The target is a polymer-forming cytoskeletal protein from Acetobacteraceae, possibly a single domain of it: MGGPLPASAAPQRPQAPQEAERRTLVVGKGISLQGTVSDAERLVVEGTVESQMIHAHELNISGTGVFKGEVEVENAEVAGVFDGTITARGNLVIRATGRVLGVARCRRLQVEDGGQLSGRMEMLTDNNPPRMGVPAFPSAEPAEV

The starting binder is an antibody Fv: VH: QVQLQESGPGLVKPSETLSLTCTVSGFSVKHFYWHWVRQAPGKGLEWLGVITPKGRTYYNTPFTSRLTISVDTSKNQFSLKLSSVTAADTAVYYCARTLRGLFDHWGQGTLVTVSS VL: EIVLTQSPDFQSVTPKEKVTITCRASQSVDAGLHWYQQKPDQSPKLLIKHAVVLESGIPSRFSGSGSGTDFTLTINSLEAEDAATYYCQQSYDSILTFGQGTKLEIK

Co-folded model of the target and the binder:
Amino acid sequence: MGGPLPASAAPQRPQAPQEAERRTLVVGKGISLQGTVSDAERLVVEGTVESQMIHAHELNISGTGVFKGEVEVENAEVAGVFDGTITARGNLVIRATGRVLGVARCRRLQVEDGGQLSGRMEMLTDNNPPRMGVPAFPSAEPAEV
Amino acid sequence: QVQLQESGPGLVKPSETLSLTCTVSGFSVKHFYWHWVRQAPGKGLEWLGVITPKGRTYYNTPFTSRLTISVDTSKNQFSLKLSSVTAADTAVYYCARTLRGLFDHWGQGTLVTVSS
Amino acid sequence: EIVLTQSPDFQSVTPKEKVTITCRASQSVDAGLHWYQQKPDQSPKLLIKHAVVLESGIPSRFSGSGSGTDFTLTINSLEAEDAATYYCQQSYDSILTFGQGTKLEIK
């Protein structure tokens, strides 16, 4: 009775971490990181980060996270607090609990109901690419691996 | 609570070297930009210079020949030396931090008087 | 060097009045202009960052506006504790500069 059962009922193996090849830095809740980082592909902020400049591909600031300083990424999601200058060459998403204070530069912006952007906003286009920074001082020095 | 504290002699003789130290707590001195700013009596704020995380220094133009800023990471301190002082160097001296050019932390300041 | 010129140098003010202080930069500093309050015998205290963003813990009667070369600090209902000297500071250039200061006194 019943058709074949081609789908294996075999136990699922424990899965390897999906991001084994991604260079990810997680600043967990209650942790305070001070400094610079280079070569991070993904930065997850649940605690506090104070940095002159971070380059990464993705930034995720959770509801408990606080970032102060400058960051340049392709995509950013903010559910906590970002205070400083953020450049997202693709998407900037400000979640309902998120606050972005200071300067935001992005190609596409999404702000959920309740999300806040306070300060200056600059939309990036093909005719207005991100400025090379003119630092008050030399930009944050590249972090060493 | 105080996170930056200036220390050093409050009286310096003309032609000698003014030397101050800023003791930092709550932050690692090696990861941020550290400044000296001064204020002569009754005058405004004057930026003196900065030391970067890699130890590079930038000085305000009038001070390039007389000013040295250095860091001691083992003591979590940074320092000011200003050579060949005159009465015009009498001021309250502040140490301070910037994050992206924004002075978000200041010491309490220390008065240094240049007098014989 | 970017010169910041504040106006006025000095103002005698009455509590509950609106007070406006201006800062003009000799060249554009975008939004890299910040405001500090300094009370007698105290270190400076950050009030406004990025021209318009109120620092945490600063009363909402303070506000900032402007971009480029012309900036304004406003105190919408002056309180006696606001008697102080106010400085603008630019962070656009690697050589940082302050305005000359604006002293507010209570009548």

Numbering is sequential along each chain, and residues without a heavy-chain or light-chain label belong to the target. The site spans strands bearing Gln34, Glu50, Lys68, Glu70, Asp83 and Arg120, plus loop residues such as Gln52 and Phe137. All structures and outcomes here are computed rather than measured, so every effect on binding is a prediction.

The first candidate changes heavy-chain Thr52 to Asn and heavy-chain Leu99 to Gln. The threonine grazes Glu141, while the leucine rests against Ser51, Gln52, Lys68 and Gly69. The result is far inferior by the score, so the starting design remains the current lead. No reliable pose emerges, though glutamine may be a poor replacement for leucine's nonpolar packing.

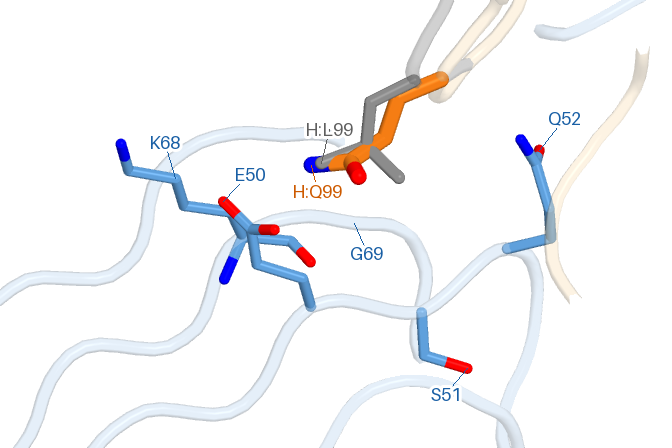
Heavy-chain Leu99 to Gln near Gln52 and Lys68, with the old side chain gray, the new one orange and target residues blue. The close-ups each come from a single predicted structure, whose polar contacts are dashed; the text goes by what most predictions agree on, which may be fewer bonds.

Next come heavy-chain Arg100 to Lys and light-chain His50 to Tyr. The arginine pairs with Glu70 and hydrogen-bonds to Gln52 through its backbone; the histidine touches Gly102. This candidate is superior by the score and becomes the current lead. Lysine preserves both interactions, tyrosine also reaches Gly84, and light-chain Asp30 gains a salt bridge to Arg120. The larger ring may fit better, but neither substitution is tested alone.

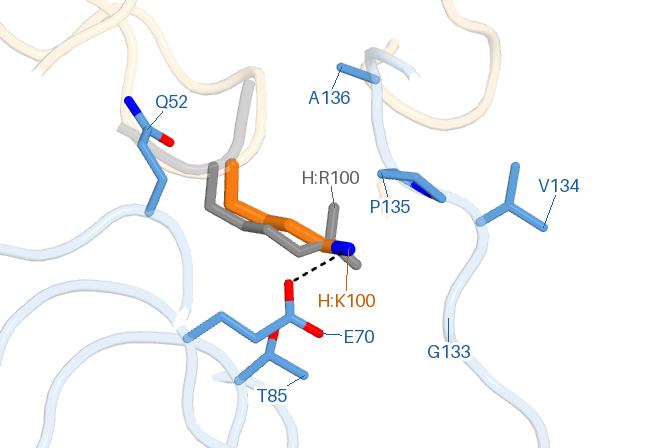
Heavy-chain Arg100 to Lys, beside Gln52 and Glu70.

Heavy-chain Phe27 to Tyr alters a contact with Gln34 and Glu50, while heavy-chain Leu99 to Phe alters one with Gln52 and Lys68. Together they are predicted to be very harmful, and the binder cannot be placed reliably. Both replacements of this leucine accompany large losses, suggesting that its size and aliphatic character matter.

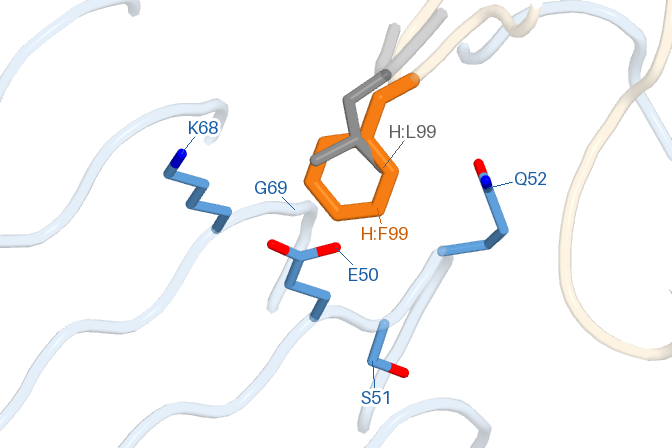
Heavy-chain Leu99 to Phe, among Gln52, Lys68 and Gly69.

Another candidate combines heavy-chain Gly26 to Ser, heavy-chain Phe27 to Leu and heavy-chain Asp104 to Thr. The glycine backbone bonds to Gln34, the phenylalanine meets Gln34 and Glu50, and the aspartate pairs with Lys68. By the score, it is far inferior. Serine only brushes Gln34, leucine retains Gln34 alone, and threonine makes no lasting contact. Depriving Lys68 of its countercharge is a plausible cause.

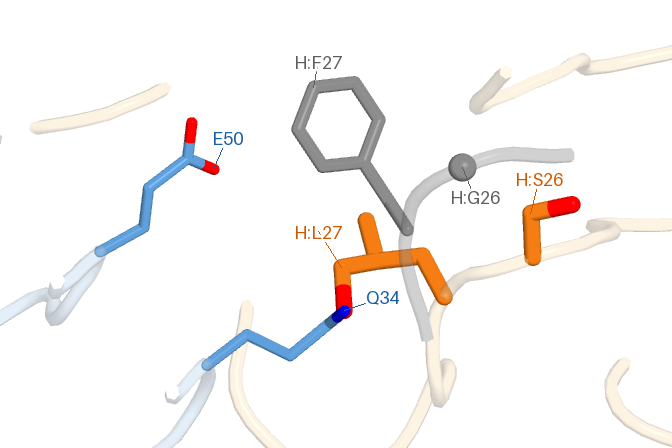
Heavy-chain Gly26 to Ser and heavy-chain Phe27 to Leu, near Gln34 and Glu50.

Heavy-chain Gly26 to Arg revisits the Gln34 contact, alongside light-chain Ser91 to Asn, where serine skims Pro135 and Ala136. The pair is predicted to be harmless but brings no gain and is not kept. Arginine retains the backbone bond, and asparagine stays peripheral. Heavy-chain Phe27 loses its packing, which therefore seems dispensable.

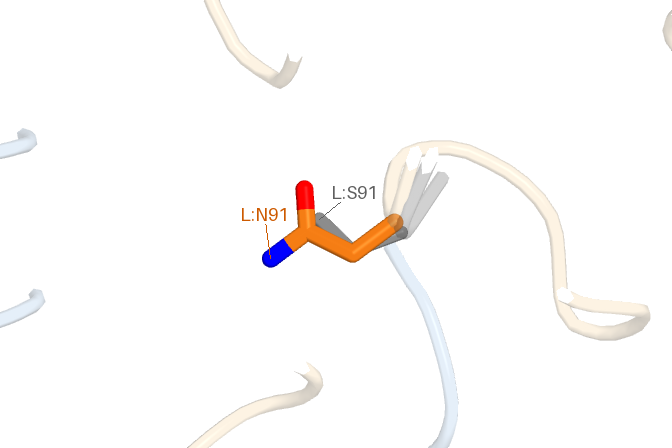
Light-chain Ser91 to Asn, with no target residue near enough to draw.

The next substitutions are heavy-chain Arg97 to Glu, light-chain Asp30 to Trp and light-chain Tyr50 to Lys. The old residues respectively pair with Glu50, pair with Arg120, and cover Gly84 and Gly102. The combination is predicted to be very harmful and yields no trustworthy pose. Removing both salt bridges and putting an acid near Glu50 could explain this, although the effects cannot be separated.

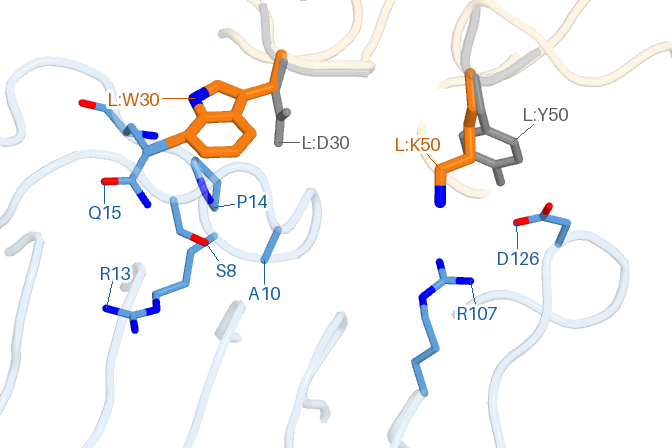
Light-chain Asp30 to Trp and light-chain Tyr50 to Lys near Arg13, Arg107 and Asp126, with the old binder overlaid on the new pose.

Light-chain Asp93 to Asn and light-chain Ser94 to Lys follow. The aspartate lightly touches Pro135 and Ala136, and the serine shares a backbone hydrogen bond with Ala136. The candidate is about level by the score, so the current lead stands. Lysine meets Pro138 and pairs with Glu141, as does heavy-chain Arg56. These salt bridges may merely offset the lost bond.

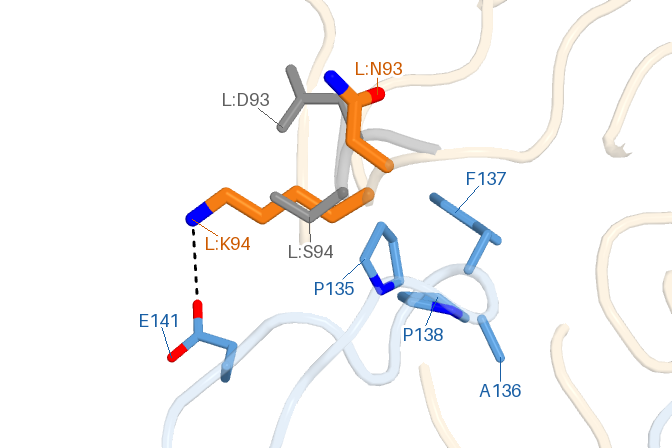
Light-chain Asp93 to Asn and light-chain Ser94 to Lys, beside Ala136, Pro138 and Glu141.

Heavy-chain His31 to Ser comes with light-chain Asp30 to Gln and light-chain Ser94 to Val. The histidine lies against Gln34 and Gly35 and bonds to the Gln34 backbone; the other two engage Arg120 and Ala136 respectively. This set is inferior by the score. The new serine keeps the bond without the packing, glutamine loses the salt bridge, and valine trades Ala136 for Pro138. The missing charge pair may contribute.

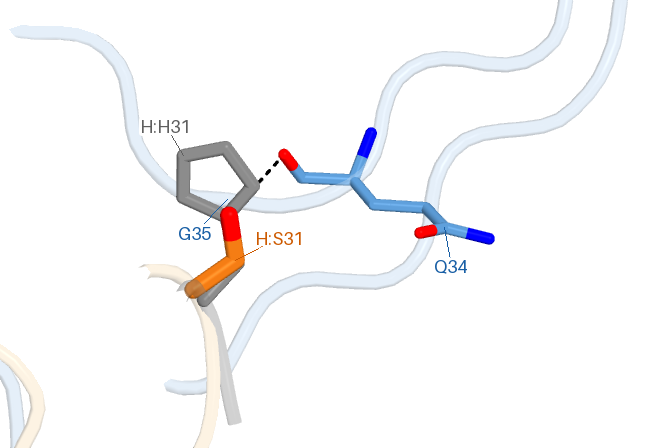
Heavy-chain His31 to Ser, next to Gln34 and Gly35.

Heavy-chain Phe27 to Thr and heavy-chain Ser28 to His replace the ring against Gln34 and Glu50 and a residue whose backbone bonds to Gln34. They are predicted to be harmless, without displacing the current lead. The pose shifts, threonine hydrogen-bonds to Gln34, and histidine finds no stable partner. One bond may compensate for the other.

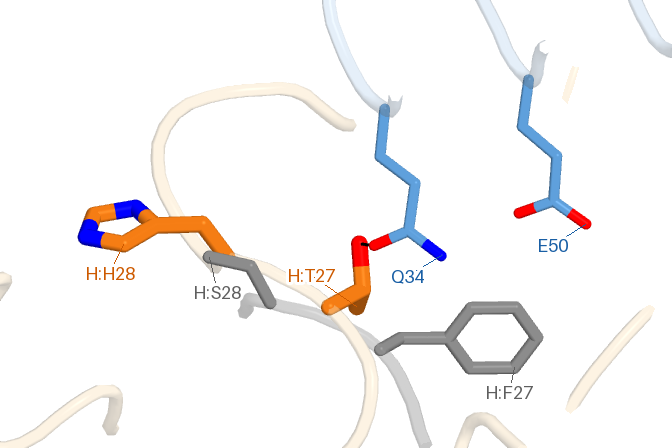
Heavy-chain Phe27 to Thr and heavy-chain Ser28 to His, near Gln34 and Glu50.

The following candidate takes heavy-chain His31 to Asn, heavy-chain Lys100 to Pro and heavy-chain Leu102 to Arg. The histidine contacts Gln34 and Gly35, the lysine engages Glu70 and Gln52, and the leucine has no consistent partner. The trio is predicted to be helpful and becomes the current lead. Asparagine keeps the Gln34 bond, proline sits against Gly69, Glu70 and Gly84, and arginine pairs with Asp83 despite nearby Lys68. Proline's packing and rigidity, the new charge pair, or both may outweigh the lost Glu70 bridge and Gln52 bonds.

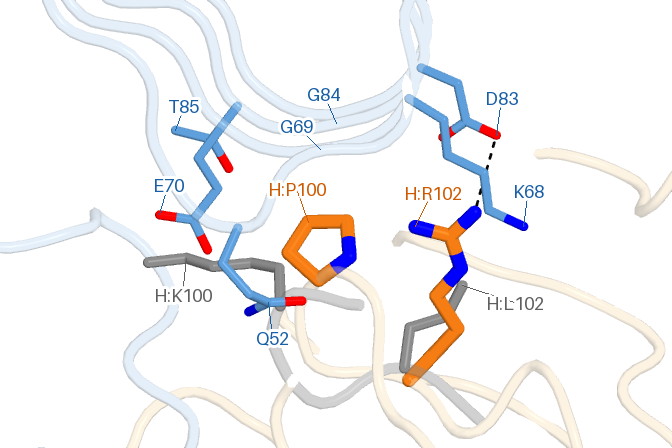
Heavy-chain Lys100 to Pro and heavy-chain Leu102 to Arg, among Lys68, Glu70, Asp83 and Gly84.

Heavy-chain Thr98 to Tyr is then paired with light-chain Asp30 to Gly. The threonine just reaches Gln52, while the aspartate holds Arg120. The outcome is far inferior by the score. Tyrosine gains a backbone bond to Gln52 and touches Phe137, but glycine offers Arg120 nothing, and heavy-chain Leu99 leaves Glu50. The lost salt bridge is again a suspect, as is tyrosine's bulk.

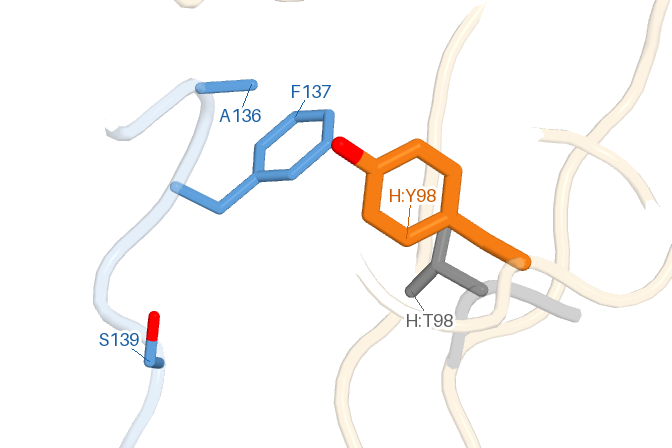
Heavy-chain Thr98 to Tyr, beside Ala136, Phe137 and Ser139.

Heavy-chain Thr98 to Gly changes the same faint Gln52 contact, while heavy-chain Pro100 to Ala removes the ring against Gly69, Glu70 and Gly84. These substitutions are predicted to be harmful. The binder shifts, glycine makes no persistent contact, and alanine retains only Gly84. A more flexible loop with less packing surface is a likely explanation.

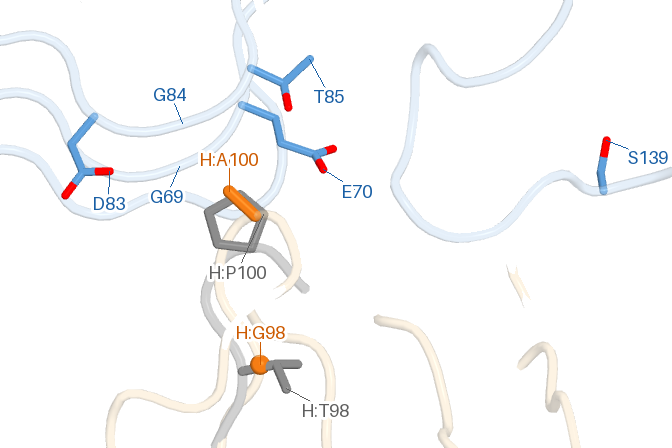
Heavy-chain Thr98 to Gly and heavy-chain Pro100 to Ala, near Gly69, Glu70 and Gly84.

Heavy-chain Tyr33 to Asn and heavy-chain Pro53 to Asn both concern Gln52, which the tyrosine leans on and the proline scarcely reaches. Superior by the score, this candidate becomes the current lead. Both asparagines contact Gln52, heavy-chain Asn33 hydrogen-bonds to it, and heavy-chain Thr98 regains its backbone bond there. Amides both donate and accept hydrogen bonds, which probably suits this glutamine.

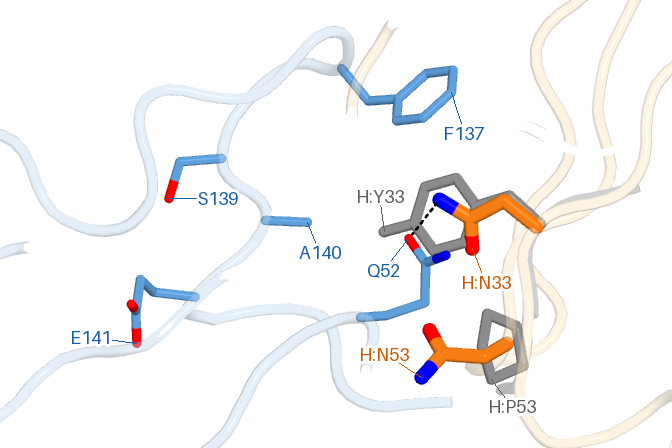
Heavy-chain Tyr33 to Asn and heavy-chain Pro53 to Asn, with Gln52 and Phe137.

Heavy-chain Arg102 to Asp reverses a charge near Asp83 and Lys68, while light-chain Ser94 to Lys replaces a glancing contact with Ala136, Phe137 and Pro138. The result is roughly equal by the score and is not adopted. Aspartate loses the Asp83 bridge and lysine meets Phe137. That bridge may be dispensable, or relieved repulsion from Lys68 and new packing may compensate.

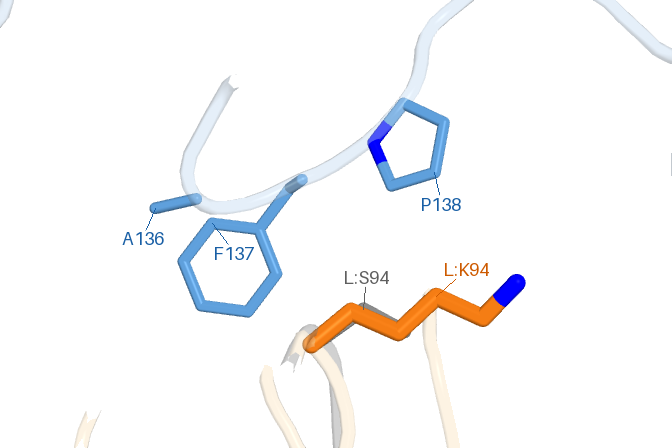
Light-chain Ser94 to Lys, beside Ala136, Phe137 and Pro138.

The best design carries heavy-chain Asn31, Asn33, Asn53, Pro100 and Arg102 with light-chain Tyr50, and is far superior to the start by the score: VH: QVQLQESGPGLVKPSETLSLTCTVSGFSVKNFNWHWVRQAPGKGLEWLGVITNKGRTYYNTPFTSRLTISVDTSKNQFSLKLSSVTAADTAVYYCARTLPGRFDHWGQGTLVTVSS VL: EIVLTQSPDFQSVTPKEKVTITCRASQSVDAGLHWYQQKPDQSPKLLIKYAVVLESGIPSRFSGSGSGTDFTLTINSLEAEDAATYYCQQSYDSILTFGQGTKLEIK

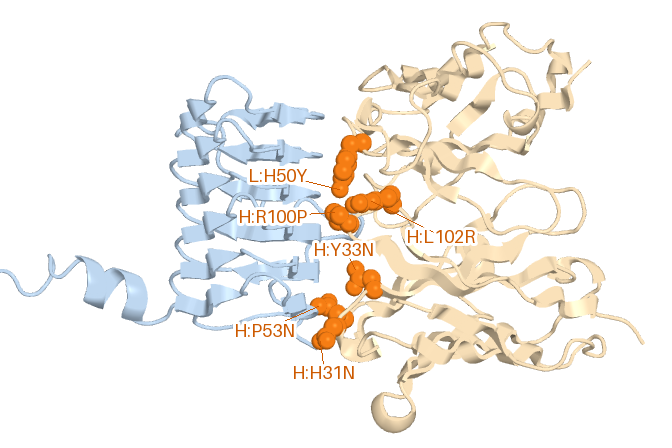
The final complex, with the target pale blue, the binder pale orange and side chains that differ from the start as orange spheres.

In this confidently modeled interface, the predictions favor a compact nonpolar center, with heavy-chain Leu99 and Pro100 lying around Gly69. They favor small amides nearby: heavy-chain Asn33 and Asn53 at the target's Gln52, and heavy-chain Asn31 at Gln34. Light-chain Tyr50 supplies a ring against Leu101 and Gly102, plus hydrogen bonds to Asp83 and Gly84.

The favored charges complement the target's, with heavy-chain Arg97 facing Glu50, heavy-chain Asp104 facing Lys68, light-chain Asp30 facing Arg120 and light-chain Lys49 facing Asp83. Heavy-chain positions 26 to 28 and 102, and light-chain positions 91, 93 and 94, appear more permissive. Because substitutions come in groups, individual roles remain inferences, but the predictions argue against making heavy-chain Leu99 polar or aromatic, loosening its loop, or removing the charged partners of Glu50, Lys68 and Arg120.